The target is a zinc-ribbon domain-containing protein from Oscillibacter.

Target sequence: MDERLQEILDTVQKTAVEMGSAAGDLISAAGQRASSMLSVSKLNVRAADLKAQRSVLLQEVGSMVYGTHVGQIADSDTLLEKLREIDRVNQEIDRVNAEITRLRQSARVCPLCGADAKPGDTFCRHCGTRL

Starting minibinder sequence: SKMEEQVAELEELISEHEDTLRKMEAKNAADPSEDMKEAISDAKEFISDLKELVRLMKAFIAAVKAQ

The two are predicted to dock like this:
């Protein structure tokens, strides 16, 4: 993920806080929402990478299993270790997906007043800010 | 001003991410996957959030210049 994006979002939020105004509050909230979605984007890249690792492991397991079908000597210790590695990758994928869900739920909170947004709302019911 | 420089940098970064999004869409069209669909959806939301941030910053700059 682009380190430049994180740096500019941090500096924009700092600038907005220094303004100390309603305009600064809106800019800070929009910056915070963008930062949350940047985090989601980073986690999606990690999830895609983990899924690619899993695909390679599954292909290796399938090759080993087919090899024993055609008469190659089985290496059960390596097979078990690959299966354990697949388990670890699946657990990490689950953790990453849970964090993405958590961040998306946070982004459904009104950036100005903190009120929960209802599904389908285009404006905050408490303060009227566009969501 | 400082905020004008920040807007220019954000607009450059938005353009770079729109290019990345187009490449992701082309790749998904050629070889569809659920992972790529989710990444495309999240990239669109991120770009939209960045554009809203820029819109607010530009509105503030315009209001200051009108004083």

Nothing here is measured at the bench: all structures and outcomes are computed predictions.

## L10Q

Binder L10, in helix 1, rests against target I8. In this model, L10Q appears to leave binding about the same, so the parent stays. The binder docks differently, with Q10 only grazing target I27, A30, G31 and A34. These contacts do not explain the tie.

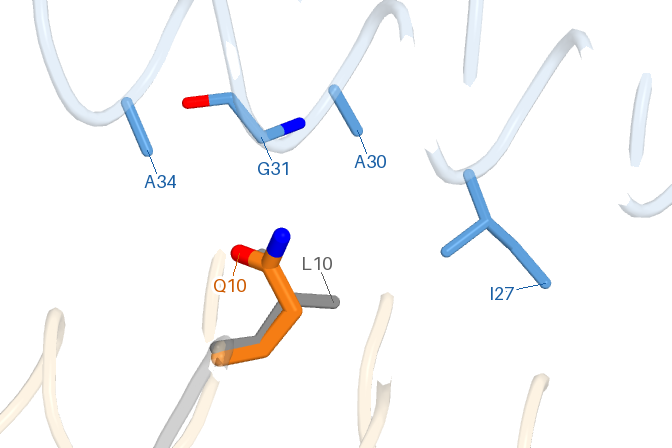
L10Q near target I27, A30, G31 and A34, with the parent overlaid on the new pose (old side chain gray, new orange, target residues blue). The close-ups each come from a single predicted structure, whose polar contacts are dashed; only those that persist from model to model count as bonds in the text.

## E45M+F46A

In binder helix 2, E45 touches target M37 and forms a salt bridge with R104, while F46 contacts target L5, A34, M37 and L38. For predicted binding, E45M+F46A is a large step backward and is dropped. M45 keeps only target M37, and A46 only M37 and L38. Losing the charge pair, the hydrophobic bulk or both may be responsible.

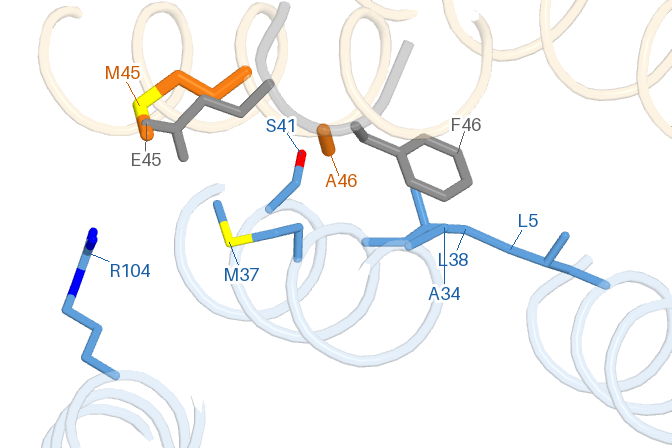
E45M+F46A beside target L5, A34, M37, L38 and R104.

## F46H

Binder F46 lies on the nonpolar patch of target L5, A34, M37 and L38. With F46H, recognition of the target is expected to continue largely unaltered, and the parent stays. H46 keeps all but A34, and binder L50 picks up target L5. The smaller, more polar ring seems an adequate substitute.

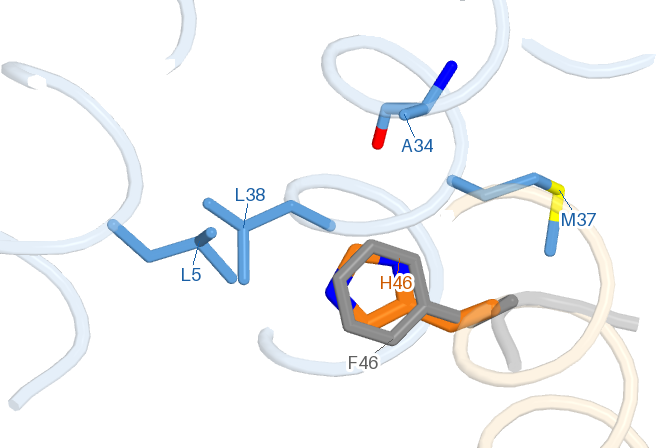
F46H among target L5, A34, M37 and L38.

## F46L

F46L puts a branched aliphatic side chain on the same target patch. Predicted affinity increases, and this variant becomes the parent. L46 touches only target M37 and L38, but binder D42 gains M37 and binder L50 gains L5. Leucine may fit between the helices better than either ring.

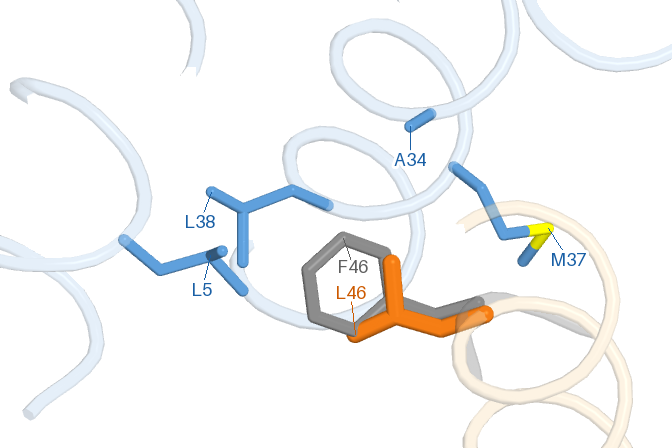
F46L among target L5, A34, M37 and L38.

## H17F+L46S

Binder H17, in helix 1, touches target M1, and binder L46 sits on target M37 and L38. In the prediction, H17F+L46S appears to compromise binding, and it is dropped. The pose shifts: F17 takes up target M37 and L38, S46 keeps only M37, and binder Q6 loses target V12 and T15. The new ring may be drawn toward space that serine vacates, though the two effects cannot be separated.

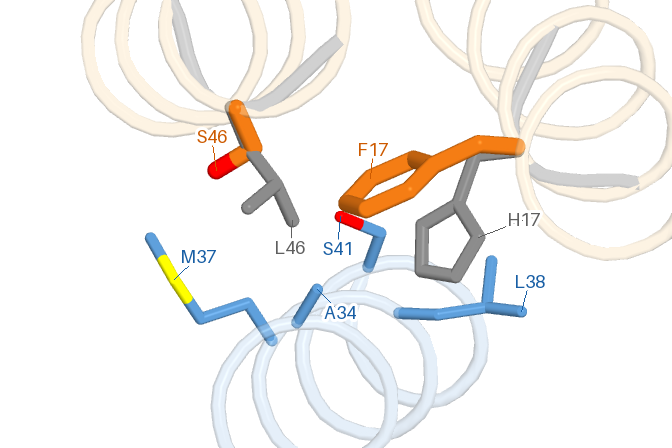
H17F+L46S near target M37, L38 and S41, with the parent overlaid on the new pose.

## E16V

Binder E16, in helix 1, touches target M1 and forms a salt bridge with R4. As modelled, E16V leaves the binder far worse at binding, so E16 stays. V16 still reaches target M1 but cannot pair with R4, which suggests that the negative charge matters here.

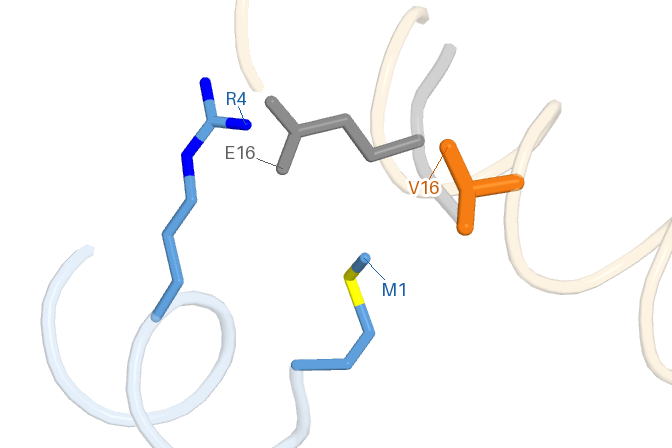
E16V beside target M1 and R4.

## L10W+D42S

Binder L10 contacts target I8. Binder D42, in helix 2, touches target M37, hydrogen-bonds to N44 and pairs with R104. In terms of predicted binding, L10W+D42S is a major setback and is discarded. No reliable pose emerges, so the new contacts are unknown. Crowding by tryptophan and loss of the aspartate's charge are both plausible causes.

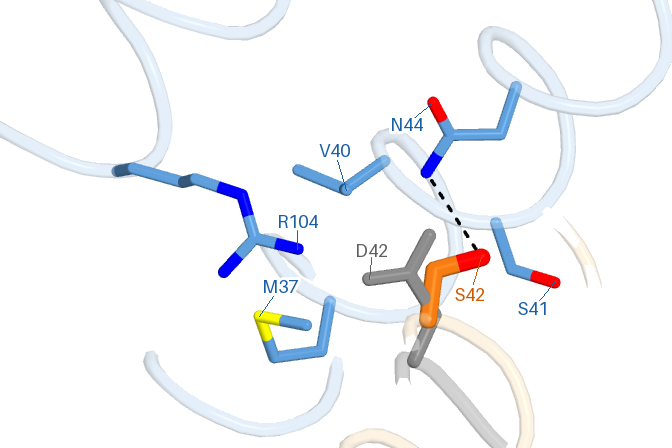
D42S with target M37, V40, S41, N44 and R104.

## L13V

Binder L13, in helix 1, lies against target R4 and L5. Should L13V be made, recognition is predicted to stay much the same, so the parent is retained. V13 keeps target L5 alone, while binder E9 loses its salt bridge to R4 and binder Q6 loses I8. This site seems to tolerate a shorter hydrophobic residue.

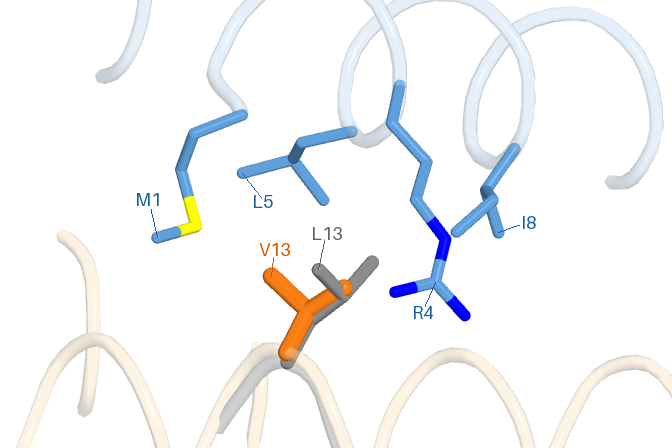
L13V near target M1, R4, L5 and I8.

## Q6E+E9P

Early in binder helix 1, Q6 touches target I8 and V12 and hydrogen-bonds to T15, while E9 touches target I8 and pairs with R4. With Q6E+E9P, computed affinity roughly matches that of the parent, which stays. E6 contacts target I8, T11 and V12, and P9 only brushes R4 and I8. Binder M3 gains target V12, T15 and A16, perhaps offsetting losses that include binder E16's salt bridge.

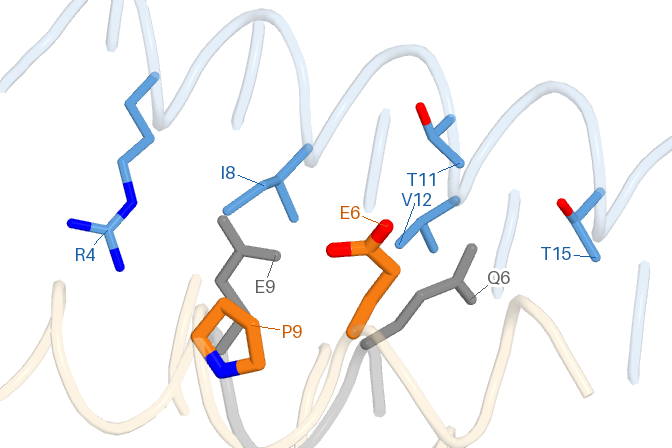
Q6E+E9P along target R4, I8, T11, V12 and T15.

## L53R

Binder L53, in helix 2, nestles among target V12, I27, A30 and G31. According to the model, L53R severely compromises binding, and it is dropped. R53 loses target I27 and gains a hydrogen bond to Q13, probably too little to repay placing a charge in nonpolar surroundings.

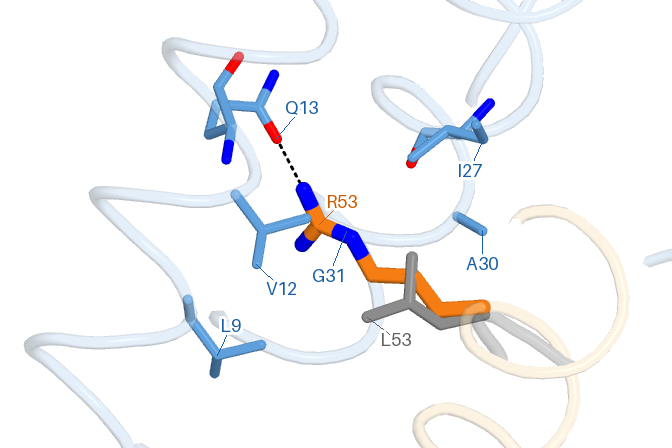
L53R among target V12, Q13, I27, A30 and G31.

## L10Y+L50R

Binder L10 touches target I8, and binder L50, in helix 2, touches target L5. In this model, L10Y+L50R appears to leave binding far weaker, and the parent stays. The binder cannot be placed with confidence. Either the bulky ring or the new charge could disrupt hydrophobic packing.

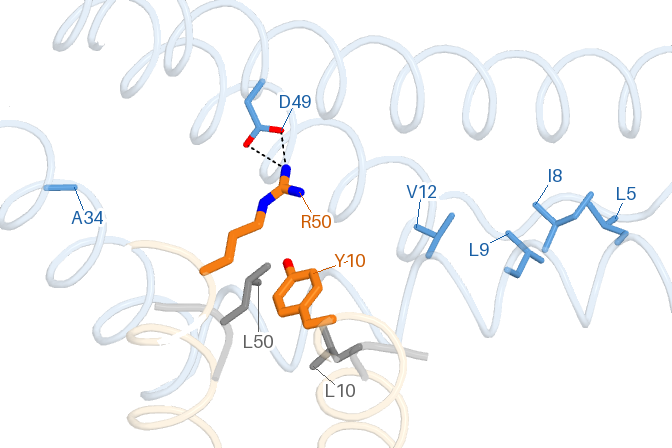
L10Y+L50R with target L5, I8, L9, V12 and A34.

## E45G+L53A

In the current parent, E45 pairs with target R33 and touches M37, and L53 contacts target V12, I27, A30 and G31. For computed binding, E45G+L53A is a long step backward and is discarded. The pose shifts, and neither new residue holds a lasting target contact. Alanine probably underfills the hydrophobic site, while glycine removes a charge and may loosen the helix.

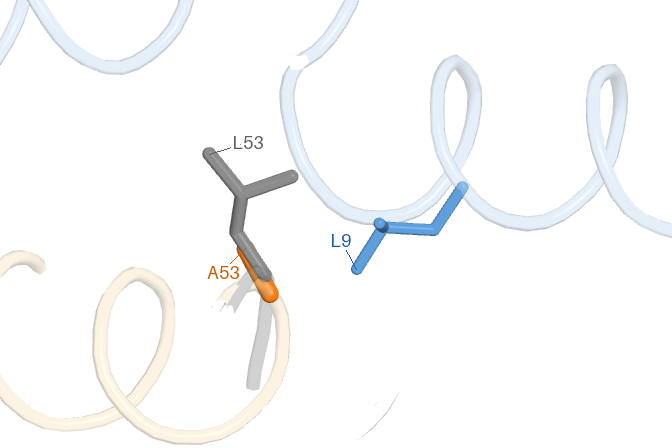
L53A near target L9, with the parent overlaid on the new pose.

## L10Y

Binder L10, the neighbour of target I8, now changes alone. With L10Y, recognition is expected to deteriorate sharply, so L10 stays. The binder adopts a different pose, in which Y10 lies against target I27 and G31 and hydrogen-bonds to their backbone. Since glutamine is tolerated, ring bulk is a likelier problem than polarity. This mutation alone could account for the L10Y+L50R result.

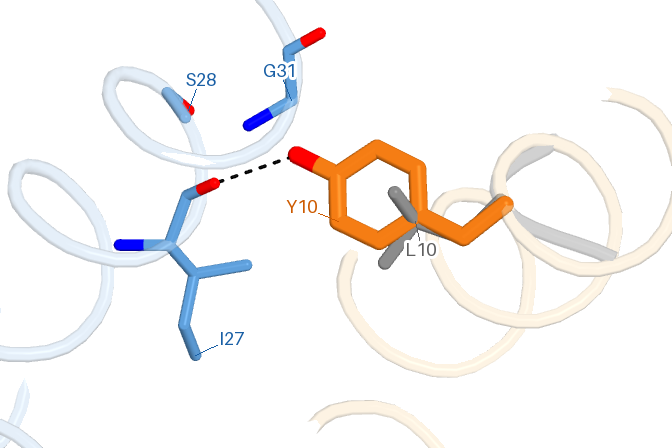
L10Y near target I27, S28 and G31, with the parent overlaid on the new pose.

## E38I+E52N

In binder helix 2, E38 touches target N44 and pairs with R104, and E52 touches target R130. With E38I+E52N, predicted affinity increases, and this variant becomes the parent. I38 keeps target N44 without the salt bridge, and N52 only skims target A30 and P111. Binder D35, D42 and L46 gain target A48, S41 and L5, respectively. Helix 2 may seat more snugly, but neither mutation can be credited alone.

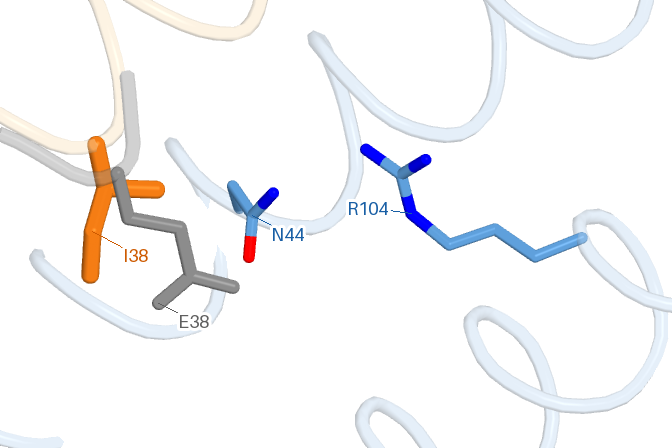
E38I beside target N44 and R104.

## L46A

Binder L46 now contacts target L5, M37 and L38. In the prediction, L46A appears to weaken binding, and it is dropped. A46 keeps target M37 and L38 but loses L5, and binder E12 and H17 lose their polar links to target R4 and D2. Alanine is probably too small to fill the patch.

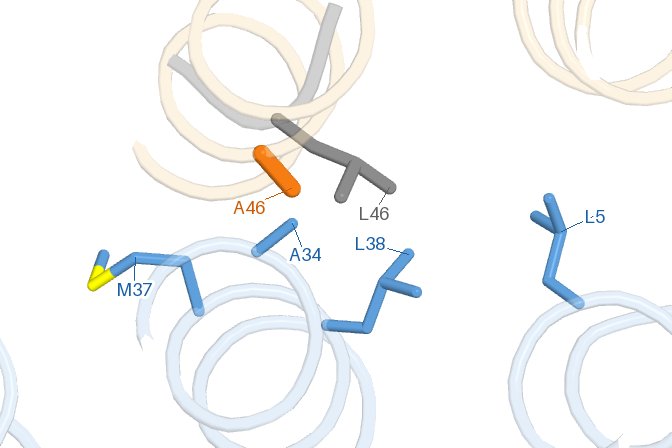
L46A among target L5, A34, M37 and L38.

## H17L+L53A

Binder H17 touches target M1 and hydrogen-bonds to D2, while binder L53 sits among target V12, I27, A30 and G31. As modelled, H17L+L53A leaves the binder much worse at binding, and the parent stays. In a different pose, L17 meets target A34, M37 and L38, and A53 has no stable partner. The result resembles E45G+L53A, though neither variant isolates L53A.

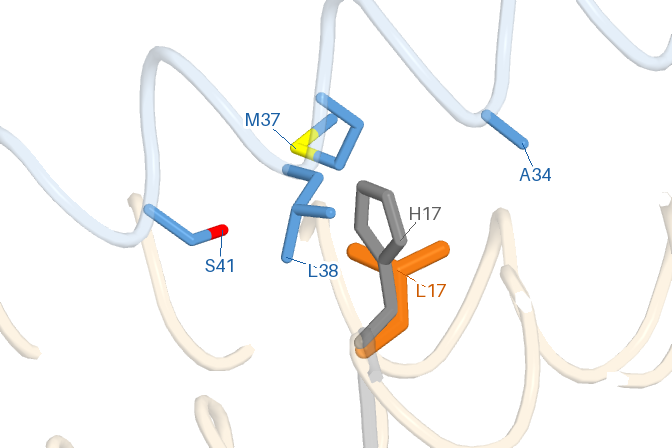
H17L near target A34, M37, L38 and S41, with the parent overlaid on the new pose.

## Final design

The best design carries F46L+E38I+E52N. It is predicted to bind far better than the start, with a confidently modelled interface.

Final sequence: SKMEEQVAELEELISEHEDTLRKMEAKNAADPSEDMKIAISDAKELISDLKNLVRLMKAFIAAVKAQ

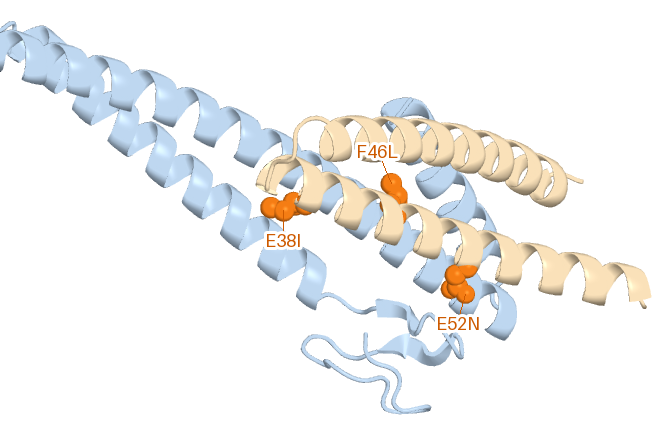
The final complex, with the target pale blue, the binder pale orange and the F46L+E38I+E52N side chains as orange spheres.

## What the target wants

The predictions favor a hydrophobic binder face built around leucines. L53 sits among target V12, I27, A30 and G31, and every variant replacing it fares far worse. L46 covers target L5, M37 and L38, where leucine outperforms phenylalanine and alanine. Binder L10, L13 and L50 line target L5, I8 and L9, with valine tolerated at 13. Binder L56, M57 and F60 extend this face but are untested.

Around it, the predictions favor acidic residues facing the target's arginines, most clearly binder E16 opposite R4. Binder D42 and E45 pair with target R104, though the evidence for them comes only from double mutants. Not every salt bridge is needed: the binder improves in the model when E38 and E52 are neutralized together.

The changes to avoid in the binder, by these predictions, are large aromatics at 10, loss of the acid at 16, very small side chains at 46, and arginine or probably alanine at 53.